Interviewer: The target is C-type lectin 3 from the mussel Mytilus, and the chain may be just one domain of it. C-type lectins are best known as sugar-binding proteins.
The target sequence is: MSIATYSISLLVLSTLSVSLCQAGCPYTFKLHGDYCYRIFSKVRASWFEAKTYCNVAGGDLATIESKEEELYIESELRKEHGNVSAGTPENYWLDGSDILTEGEWRWMSEEGESRLITGYTRWAPGQPDNAGTQEHCLEIRYTFGVLWNDYQCQVQQNFICKSSNGFETGIIG
The starting binder, a 67-residue minibinder, is: QDLIELLLAIYAELRKLLSELSKIIASYDSKDDDSGGKAKEITEFAENIMKQLEEIFKAIIKAIEQQ

In silico complex, binder last:
């Protein structure tokens, strides 16, 4: 029994894994920094449906965890809609929710693990306010100046998907 | 406007149809004091089909991506 045979098999498997993982962003997603993003403005969904639709498309609902990320998302939304003078609301689901514990806003991972939103936030003034005690999902309100709001999870809205960059820069560190 | 949006719209309609069909079938079963054993089985069956649809659409999108 040769260790060389085992080593060759490991090398082949790792090479295949690297090739498969080095594909770029999912189809129609745009690369920015370490992540890929896709804005969906023509398929309306509840917050729960949007998580599923993002998974089908190759990602999950987007988180926004830094000012730089916020500015990128804002610039892409402005490409979609231009000035905020449009009469139609253009609101977008993000991955945030306080469904698990009222008042505790979390980014909701796809496998049920969640983490508190403790860093960057961009809540509109006075938000979240849980108006009517049924607003448990995080949206961007474009007409608010691309600010965060809590809203009713069942409302059919646009949504933003995010995935990790498919290129493993681990070859470079 | 693009192919992904069309595929997601089709997927959304299929999910909606399965959900409505499941509800209709369950409503025929739900009159009795039976706590809906059959309705639960129908719901679980529909959820399994929805899961398979999800995997099929992921595969279709992945195949398009490889072009």
């Amino acid at each position: 029994m040769s260790i060389a045979t085992y080593s060759i098999s490991l090398l082949v498997l790792s090479t295949l894994s690297v090739s498969l993982c080095q594909a770029g962003c999912p189809y129609t997603f745009k690369l920015h920094g370490d992540y890929c993003y896709r804005i969906f403005s023509k398929v309306r969904a509840s917050w729960f449906e949007a998580k599923t639709y993002c998974n089908v498309a190759g990602g999950d609902l987007a988180t926004i965890e830094s000012k730089e990320e916020e500015l990128y998302i804002e610039s892409e939304l402005r490409k979609e809609h231009g000035n905020v003078s449009a009469g139609t609301p253009e609101n977008y689901w993000l991955d945030g929710s306080d469904i698990l514990t009222e008042g505790e806003w979390r980014w909701m991972s796809e496998e049920g693990e969640s983490r508190l939103i403790t860093g960057y936030t961009r809540w509109a003034p006075g938000q979240p306010d849980n108006a009517g005690t049924q607003e448990h999902c995080l949206e961007i309100r474009y007409t608010f100046g691309v600010l965060w709001n809590d809203y009713q999870c069942q409302v059919q809205q646009n949504f933003i998907c995010k995935s990790s960059n498919g290129f493993e820069t681990g070859i470079i560190g | 406007q693009d192919l992904i949006e069309l595929l997601l719209a089709i997927y959304a309609e299929l999910r909606k149809l399965l959900s409505e069909l499941s509800k209709i079938i369950a409503s025929y079963d739900s009159k009795d004091d039976d706590s809906g054993g059959k309705a639960k089985e129908i719901t679980e069956f529909a959820e399994n089909i929805m899961k398979q649809l999800e995997e099929i659409f992921k595969a279709i999108i992945k195949a398009i991506e490889q072009q």
Which part of the target does the binder cover?

Designer: A mixed patch. The target offers a helical stretch from Glu49 to Ala57, strand residues Arg38 and Phe40, and loops around Pro26, Tyr27, Lys42 and Val43. In the starting model, the binder's helix 1 lays Ile4, Leu8 and Tyr11 over the greasy middle, while Asp2 and Glu5 pair with the target's Arg38. Helix 2 adds Lys58 against Asn55 and Val56, Ile61 against Val56, and Ile64 and Glu65 near Tyr27. Nothing here comes from the bench: the structures and the binding outcomes are all computational predictions.

Interviewer: Take the first mutant: A12V and R15N in helix 1, with E65Y in helix 2. Which direction does binding move?

Designer: Downward, by prediction, so the starting design remains the running best. Ala12 packs on the target's Tyr53, Arg15 only grazes Thr52 and Tyr53, and Glu65 sits on Pro26 and Tyr27. The model finds no trustworthy placement for the mutant. Extra bulk at position 12 may contribute, but three substitutions together can't be separated.

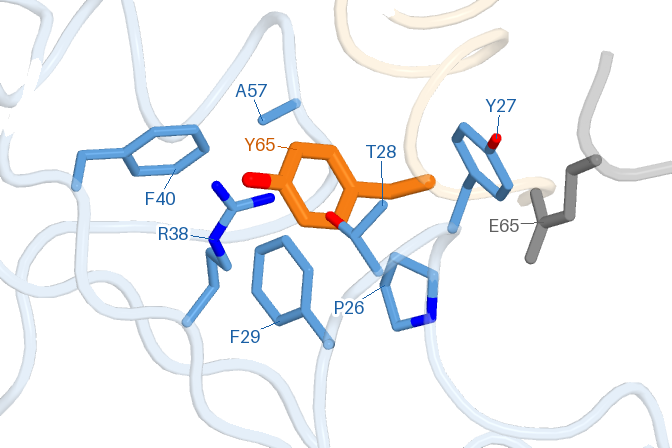
E65Y beside the target's Pro26 and Tyr27, with the old side chain gray, the new one orange and the target's residues blue. The close-ups each come from a single predicted structure, whose polar contacts are dashed; the text follows the consensus of the predictions, so the two can differ.

Interviewer: Now the loop at the binder's start. If Q1F were made, would you call the result a stronger or weaker binder?

Designer: Neither; it is predicted to be comparable to before, and the running best is unchanged. Gln1 hydrogen-bonds to the target's Lys42. Phe1 packs against that same lysine instead, and the whole pose shifts. Losing a polar contact while gaining a nonpolar one may roughly balance out.

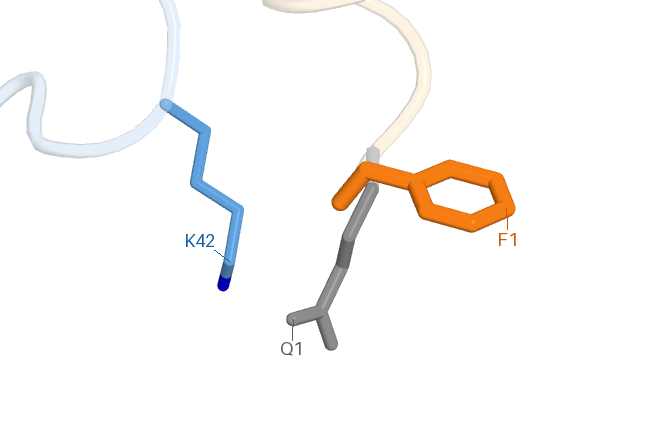
Q1F at the target's Lys42.

Interviewer: Next, three substitutions in helix 2: E54Y, F57E and K58Y. Does binding get worse or better?

Designer: Worse, most likely, according to the model, so none is kept. Lys58 is the main contact of the three, lying on the target's Asn55 and Val56; Glu54 and Phe57 only brush that area. No reliable pose emerges for the mutant. Putting a charge at position 57, close to nonpolar Val56, could hurt, though the blame can't be assigned.

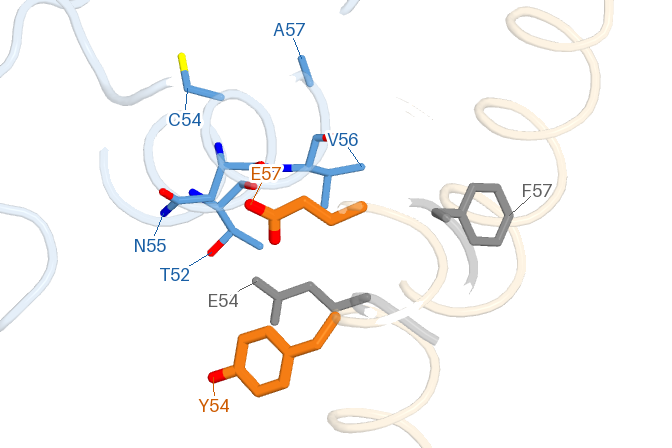
F57E and E54Y near the target's Thr52, Asn55 and Val56.

Interviewer: Does combining I61L with E65Y weaken binding?

Designer: Yes, it is predicted to, and the running best stands. Ile61 packs on the target's Val56, and Glu65 on Pro26 and Tyr27. Leucine is a close relative of isoleucine, while tyrosine removes a charge and adds a ring. The predicted placement is too uncertain to say which substitution matters.

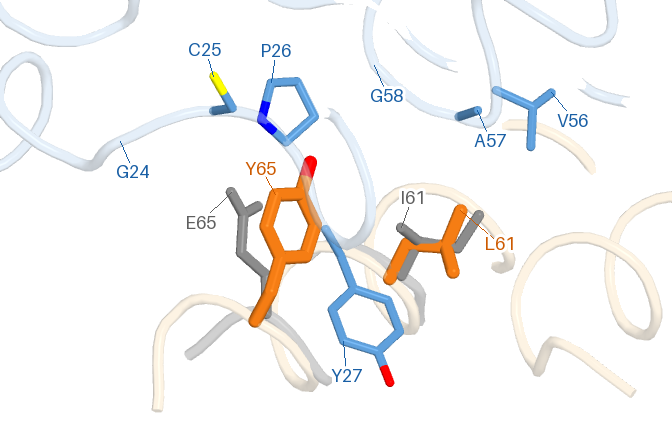
E65Y and I61L near the target's Pro26, Tyr27 and Val56.

Interviewer: Same helix 2 position, different side chain. True or false: E65H would boost the binder's affinity for the target.

Designer: True, the predicted affinity goes up, and E65H joins the running best. Glu65 already packs on the target's Pro26 and Tyr27. His65 keeps both contacts and adds a hydrogen bond from its side chain to the backbone of Cys25. That extra polar contact is a plausible reason for the gain, and this was the only substitution made.

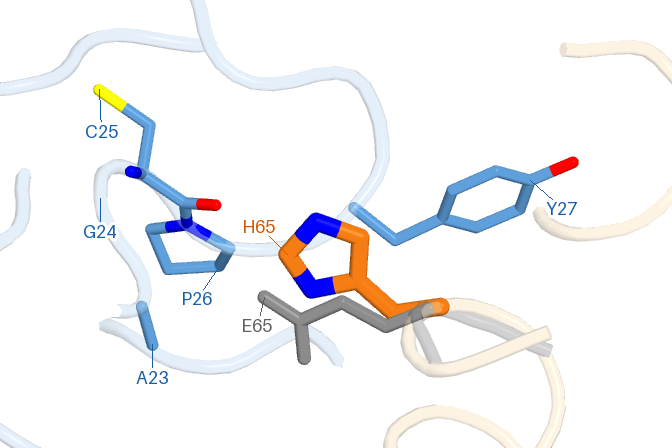
E65H beside the target's Cys25, Pro26 and Tyr27.

Interviewer: With His65 in place, turn to helix 1: E5D plus Y11F. Which direction does binding move?

Designer: Downward, and by a large predicted margin; neither is carried forward. Glu5 forms a salt bridge with the target's Arg38 and packs on Phe40, Lys42 and Val43. Tyr11 packs on Thr52, Tyr53 and Val56. Both replacements are conservative: aspartate keeps the charge, and phenylalanine keeps the ring. The contacts don't explain so big a drop, and the mutant's pose is unreliable.

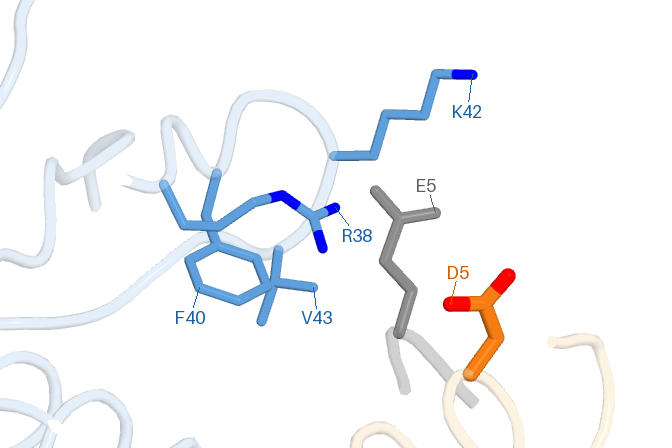
E5D near the target's Arg38, Phe40 and Lys42.

Interviewer: If F57D and I61M were made together in helix 2, would the result be a stronger or weaker binder?

Designer: Weaker, by a wide predicted margin, so the running best holds. Ile61 packs on the target's Tyr27 and Val56, while Phe57 just reaches Val56. The model can't settle how the mutant docks. A negative charge beside nonpolar Val56 is one likely problem, but methionine's share is unknown.

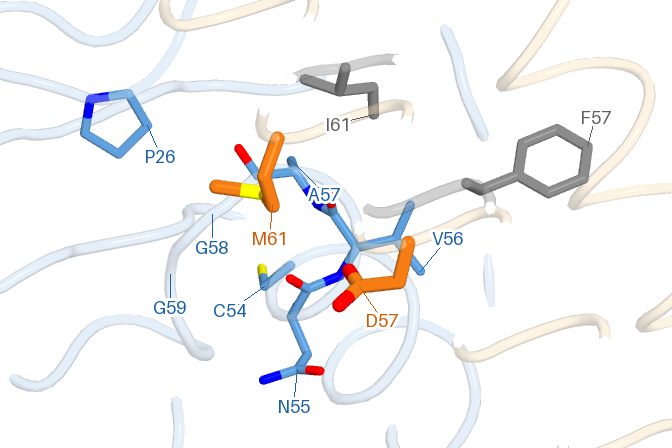
I61M and F57D near the target's Asn55, Val56 and Ala57.

Interviewer: Two lysines become arginines: K16R in helix 1 and K58R in helix 2. Worse or better?

Designer: Much worse, most likely, on the predictions, and neither is adopted. Lys16 has no lasting contact with the target, whereas Lys58 packs on Asn55 and Val56. Both substitutions preserve the positive charge, so charge doesn't account for the loss. With no dependable pose, the reason stays open.

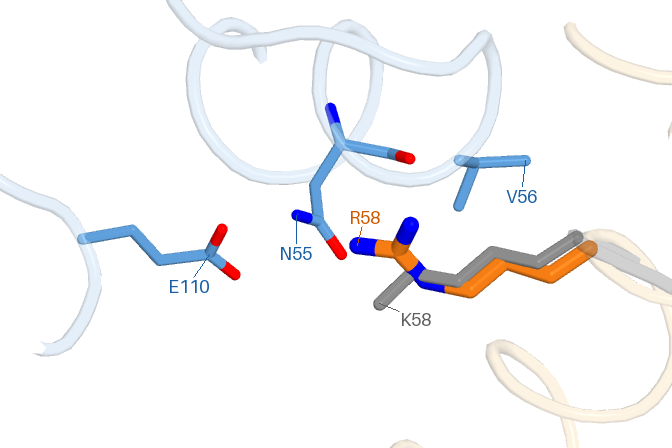
K58R near the target's Asn55, Val56 and Glu110.

Interviewer: Does a helix 1 triple, E5D with L8Y and Y11K, weaken binding?

Designer: Yes, severely, by prediction, and the running best is untouched. Leu8 packs on the target's Phe40, Tyr53 and Val56, next to Tyr11's contacts with Thr52, Tyr53 and Val56. Glu5 holds Arg38. The mutant has no credible placement. Swapping an aromatic ring for charged lysine in this greasy area probably costs something, but the three effects are tangled.

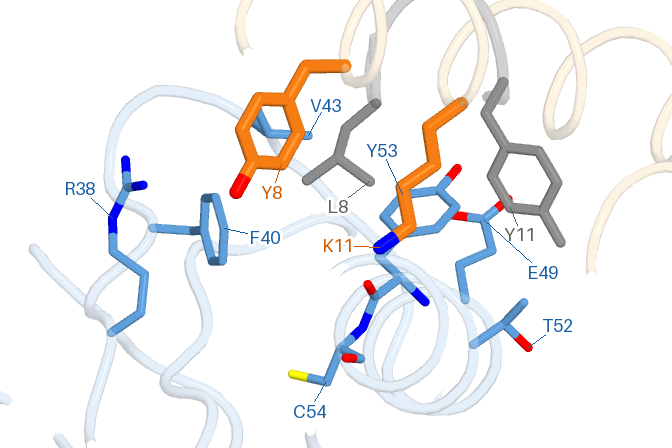
L8Y and Y11K near the target's Phe40, Tyr53 and Val56.

Interviewer: True or false: I4R in helix 1 with K58R in helix 2 would boost affinity.

Designer: False; predicted affinity goes down sharply, and both are dropped. Ile4 nestles against the target's Tyr27, Thr28, Phe40 and Ala57, while Lys58 lies on Asn55 and Val56. The docking can't be trusted afterward. A charged arginine is likely a poor fit for Ile4's mostly nonpolar surroundings, though K58R may share the blame.

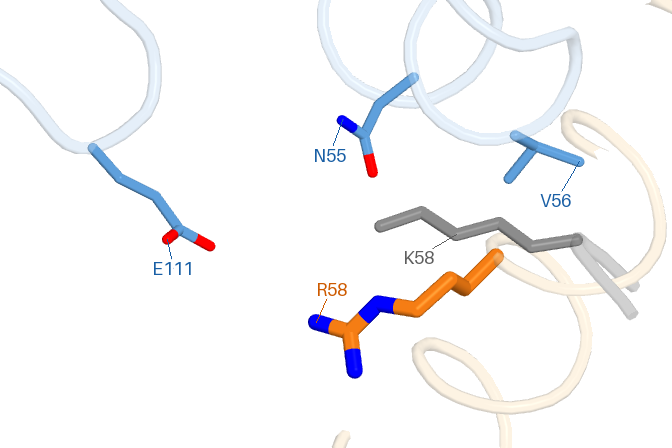
K58R near the target's Asn55, Val56 and Glu111.

Interviewer: Which direction does binding move with Q1N in the loop and K58I in helix 2?

Designer: Steeply downward, the model predicts, leaving the running best as it was. Gln1 now has only slight contact with the target's Thr28 and Arg38; Lys58 makes the firmer contact, with Asn55 and Val56. Isoleucine gives up the lysine's charge beside polar Asn55, which may matter. The pose is unresolved and the pair can't be split.

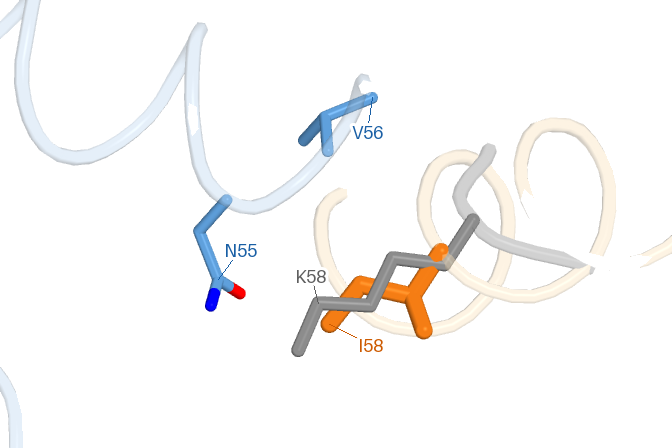
K58I at the target's Asn55 and Val56.

Interviewer: E5D returns, this time with I4L beside it in helix 1. Stronger or weaker?

Designer: Stronger, by prediction, and both enter the running best. Leu4 keeps Ile4's contacts with the target's Tyr27, Thr28, Phe40 and Ala57. Asp5 keeps the salt bridge with Arg38 and the packing on Lys42, but gives up Phe40 and Val43. Lys58 also loses its contact with Asn55. The contact changes don't explain the gain, and it belongs to the pair.

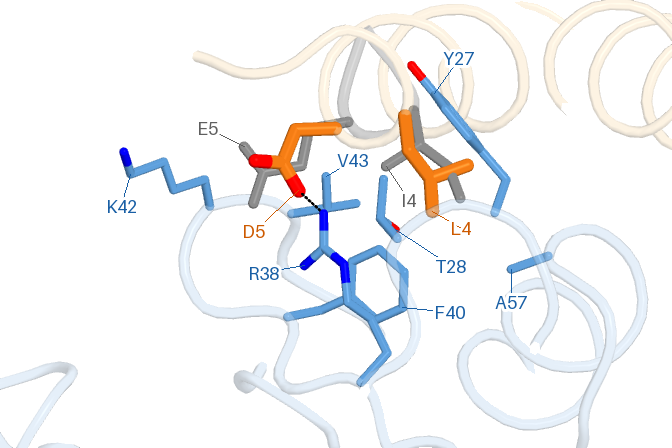
I4L and E5D near the target's Tyr27, Arg38 and Phe40.

Interviewer: On that new background, R15N and K16H in helix 1 join K58F in helix 2. Does binding get worse or better?

Designer: Far worse, most likely, in the model's view, so all three are left out. Arg15 lightly touches the target's Thr52 and Tyr53, Lys16 has no steady contact, and Lys58 packs on Val56. The mutant's position is unclear. R15N and K58F each remove a positive charge, a possible but unproven cause.

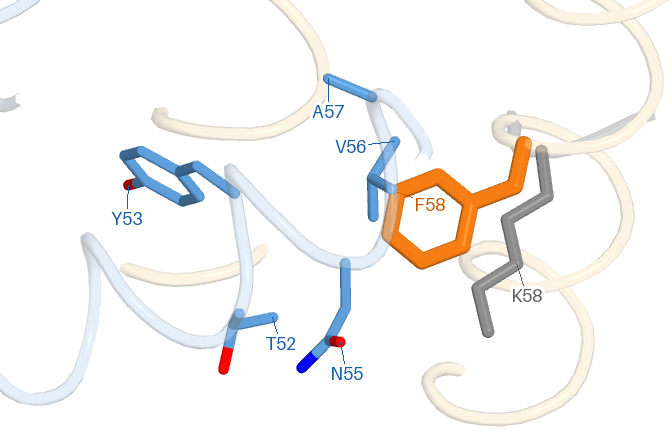
K58F near the target's Asn55 and Val56.

Interviewer: Does K16R on its own weaken binding?

Designer: No, predicted binding looks unaffected, and the running best keeps Lys16. Neither lysine nor arginine holds a steady contact with the target here, and the charge is the same. A flat result fits that.

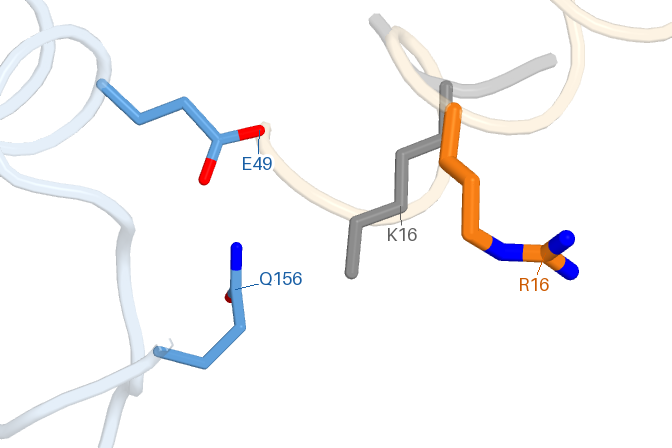
K16R near the target's Glu49 and Gln156.

Interviewer: One position earlier in helix 1, true or false: R15K would boost affinity.

Designer: False; predicted affinity falls a long way, and Arg15 stays. This is the only substitution, so the loss is its own. Yet Arg15 barely meets the target's Thr52 and Tyr53, and lysine keeps the charge. The contacts don't explain the size of the drop, and the mutant has no firm pose.

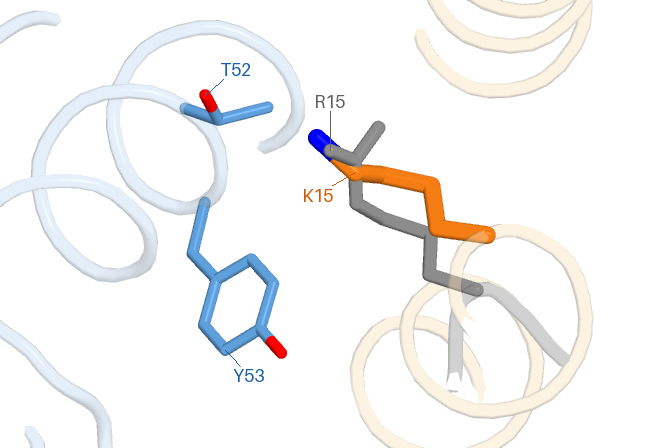
R15K near the target's Thr52 and Tyr53.

Interviewer: Which direction does binding move with D5N, again in helix 1?

Designer: Downward, strongly, by prediction, so Asp5 remains. Asp5 forms a salt bridge with the target's Arg38 and packs on Lys42. Asparagine is similar in size but uncharged, so it can't make that salt bridge. Losing the charge is the likely reason, and no other substitution confuses the picture.

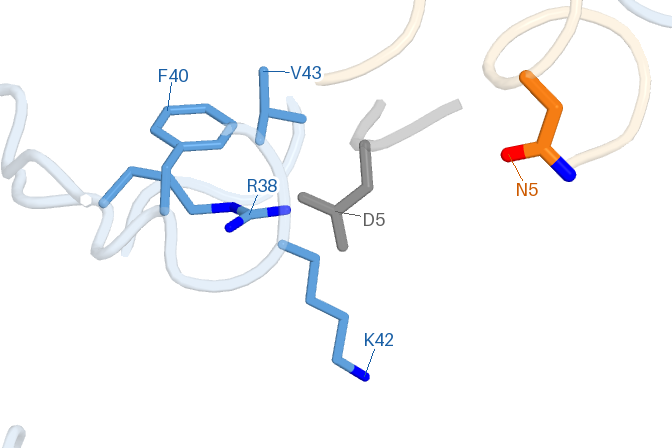
D5N near the target's Arg38 and Lys42.

Interviewer: If Q1M in the loop and L8I in helix 1 were made together, stronger or weaker?

Designer: Stronger, the predictions say, and both are carried forward. Gln1 scarcely reaches the target's Lys42, whereas Met1 packs on it. Ile8 keeps Leu8's contacts with Phe40, Tyr53 and Val56 but loses Val43, and Leu4 now also packs on Arg38. Methionine's added nonpolar contact may help, though the pair shares the credit.

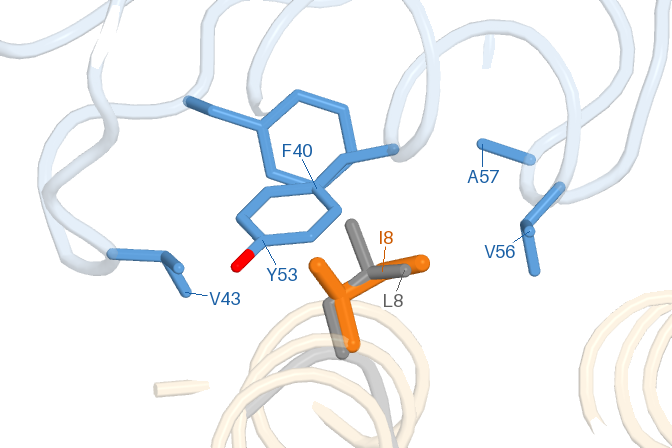
L8I near the target's Phe40, Tyr53 and Val56.

Interviewer: Helix 1 again: Y11F, K16R and L17P. Worse or better?

Designer: Better, most likely, as modelled, and all three join the running best. Phe11 keeps Tyr11's packing on the target's Thr52, Tyr53 and Val56. Lys16 only skims Glu49 and Gln156, but Arg16 forms a salt bridge with Glu49 and hydrogen bonds to Tyr53 and, through its side chain, to the backbone of Arg44. Position 17 has no steady contact either way. Arg16's new polar contacts are a plausible source of the gain, but the trio isn't separated.

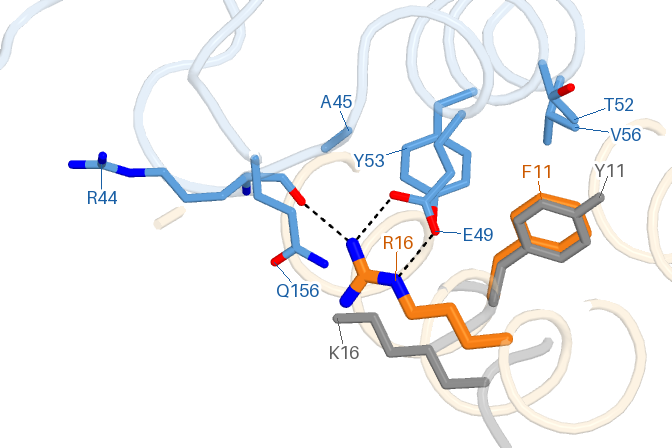
Y11F and K16R near the target's Arg44, Glu49 and Tyr53.

Interviewer: Does A12W, in the middle of helix 1, weaken binding?

Designer: Yes, by a large predicted margin, and Ala12 stays. Ala12 packs on the target's Tyr53. Tryptophan is far bulkier, so it probably doesn't fit where the small alanine does. The model gives no dependable pose, but this is a lone substitution, so the loss is its own.

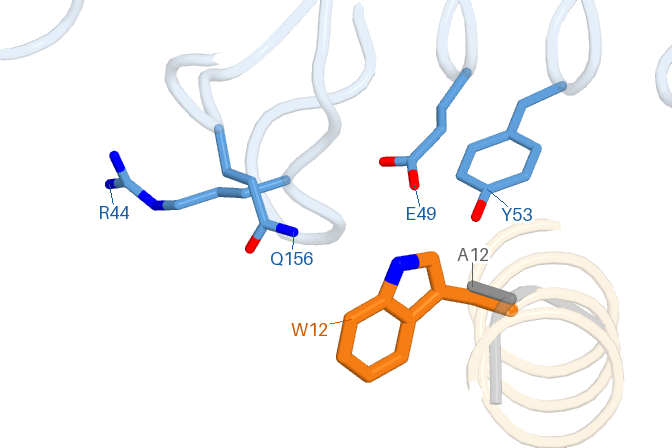
A12W near the target's Glu49 and Tyr53.

Interviewer: Which design stands as the overall best?

Designer: The one carrying Q1M, I4L, E5D, L8I, Y11F, K16R, L17P and E65H. It is predicted to bind far better than the start, with a confidently modelled interface.
The final sequence is: MDLLDLLIAIFAELRRPLSELSKIIASYDSKDDDSGGKAKEITEFAENIMKQLEEIFKAIIKAIHQQ

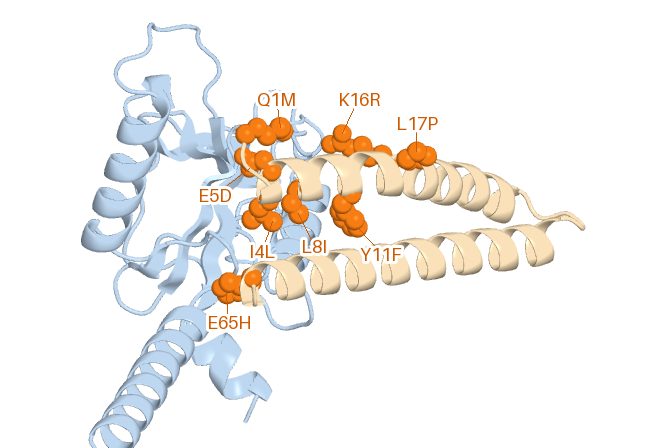
The whole final complex, with the target pale blue, the binder pale orange and the side chains that differ from the start as orange spheres.

Interviewer: What does this target want from a binder?

Designer: The predictions favor a nonpolar core on helix 1. Positions 4 and 8 suit leucine or isoleucine against the target's Tyr27, Phe40, Tyr53 and Val56, and position 11 suits an aromatic ring. Mutants with arginine at 4, or tyrosine at 8 and lysine at 11, fare badly, though always in combinations.

Around that core, charge matters. Position 5 needs a negative side chain for Arg38: aspartate serves in the final design, and asparagine alone fails. Arginine at 16 can reach Glu49, but it adds nothing by itself in an earlier background. Arginine at 15 is worth keeping even though its contacts don't show why.

Keep position 12 small; tryptophan alone is costly there. At position 1, methionine on Lys42 is favored as part of a pair, while phenylalanine is merely neutral.

On helix 2, histidine at 65 helps by itself, though its hydrogen bond to Cys25 is absent from the final model, where the packing on Pro26 and Tyr27 remains. Keep lysine at 58, which meets Asn55 and Val56: every mutant that replaces it does worse, always alongside other substitutions. Isoleucine at 61 and phenylalanine at 57 also look safer left alone, with the same caveat.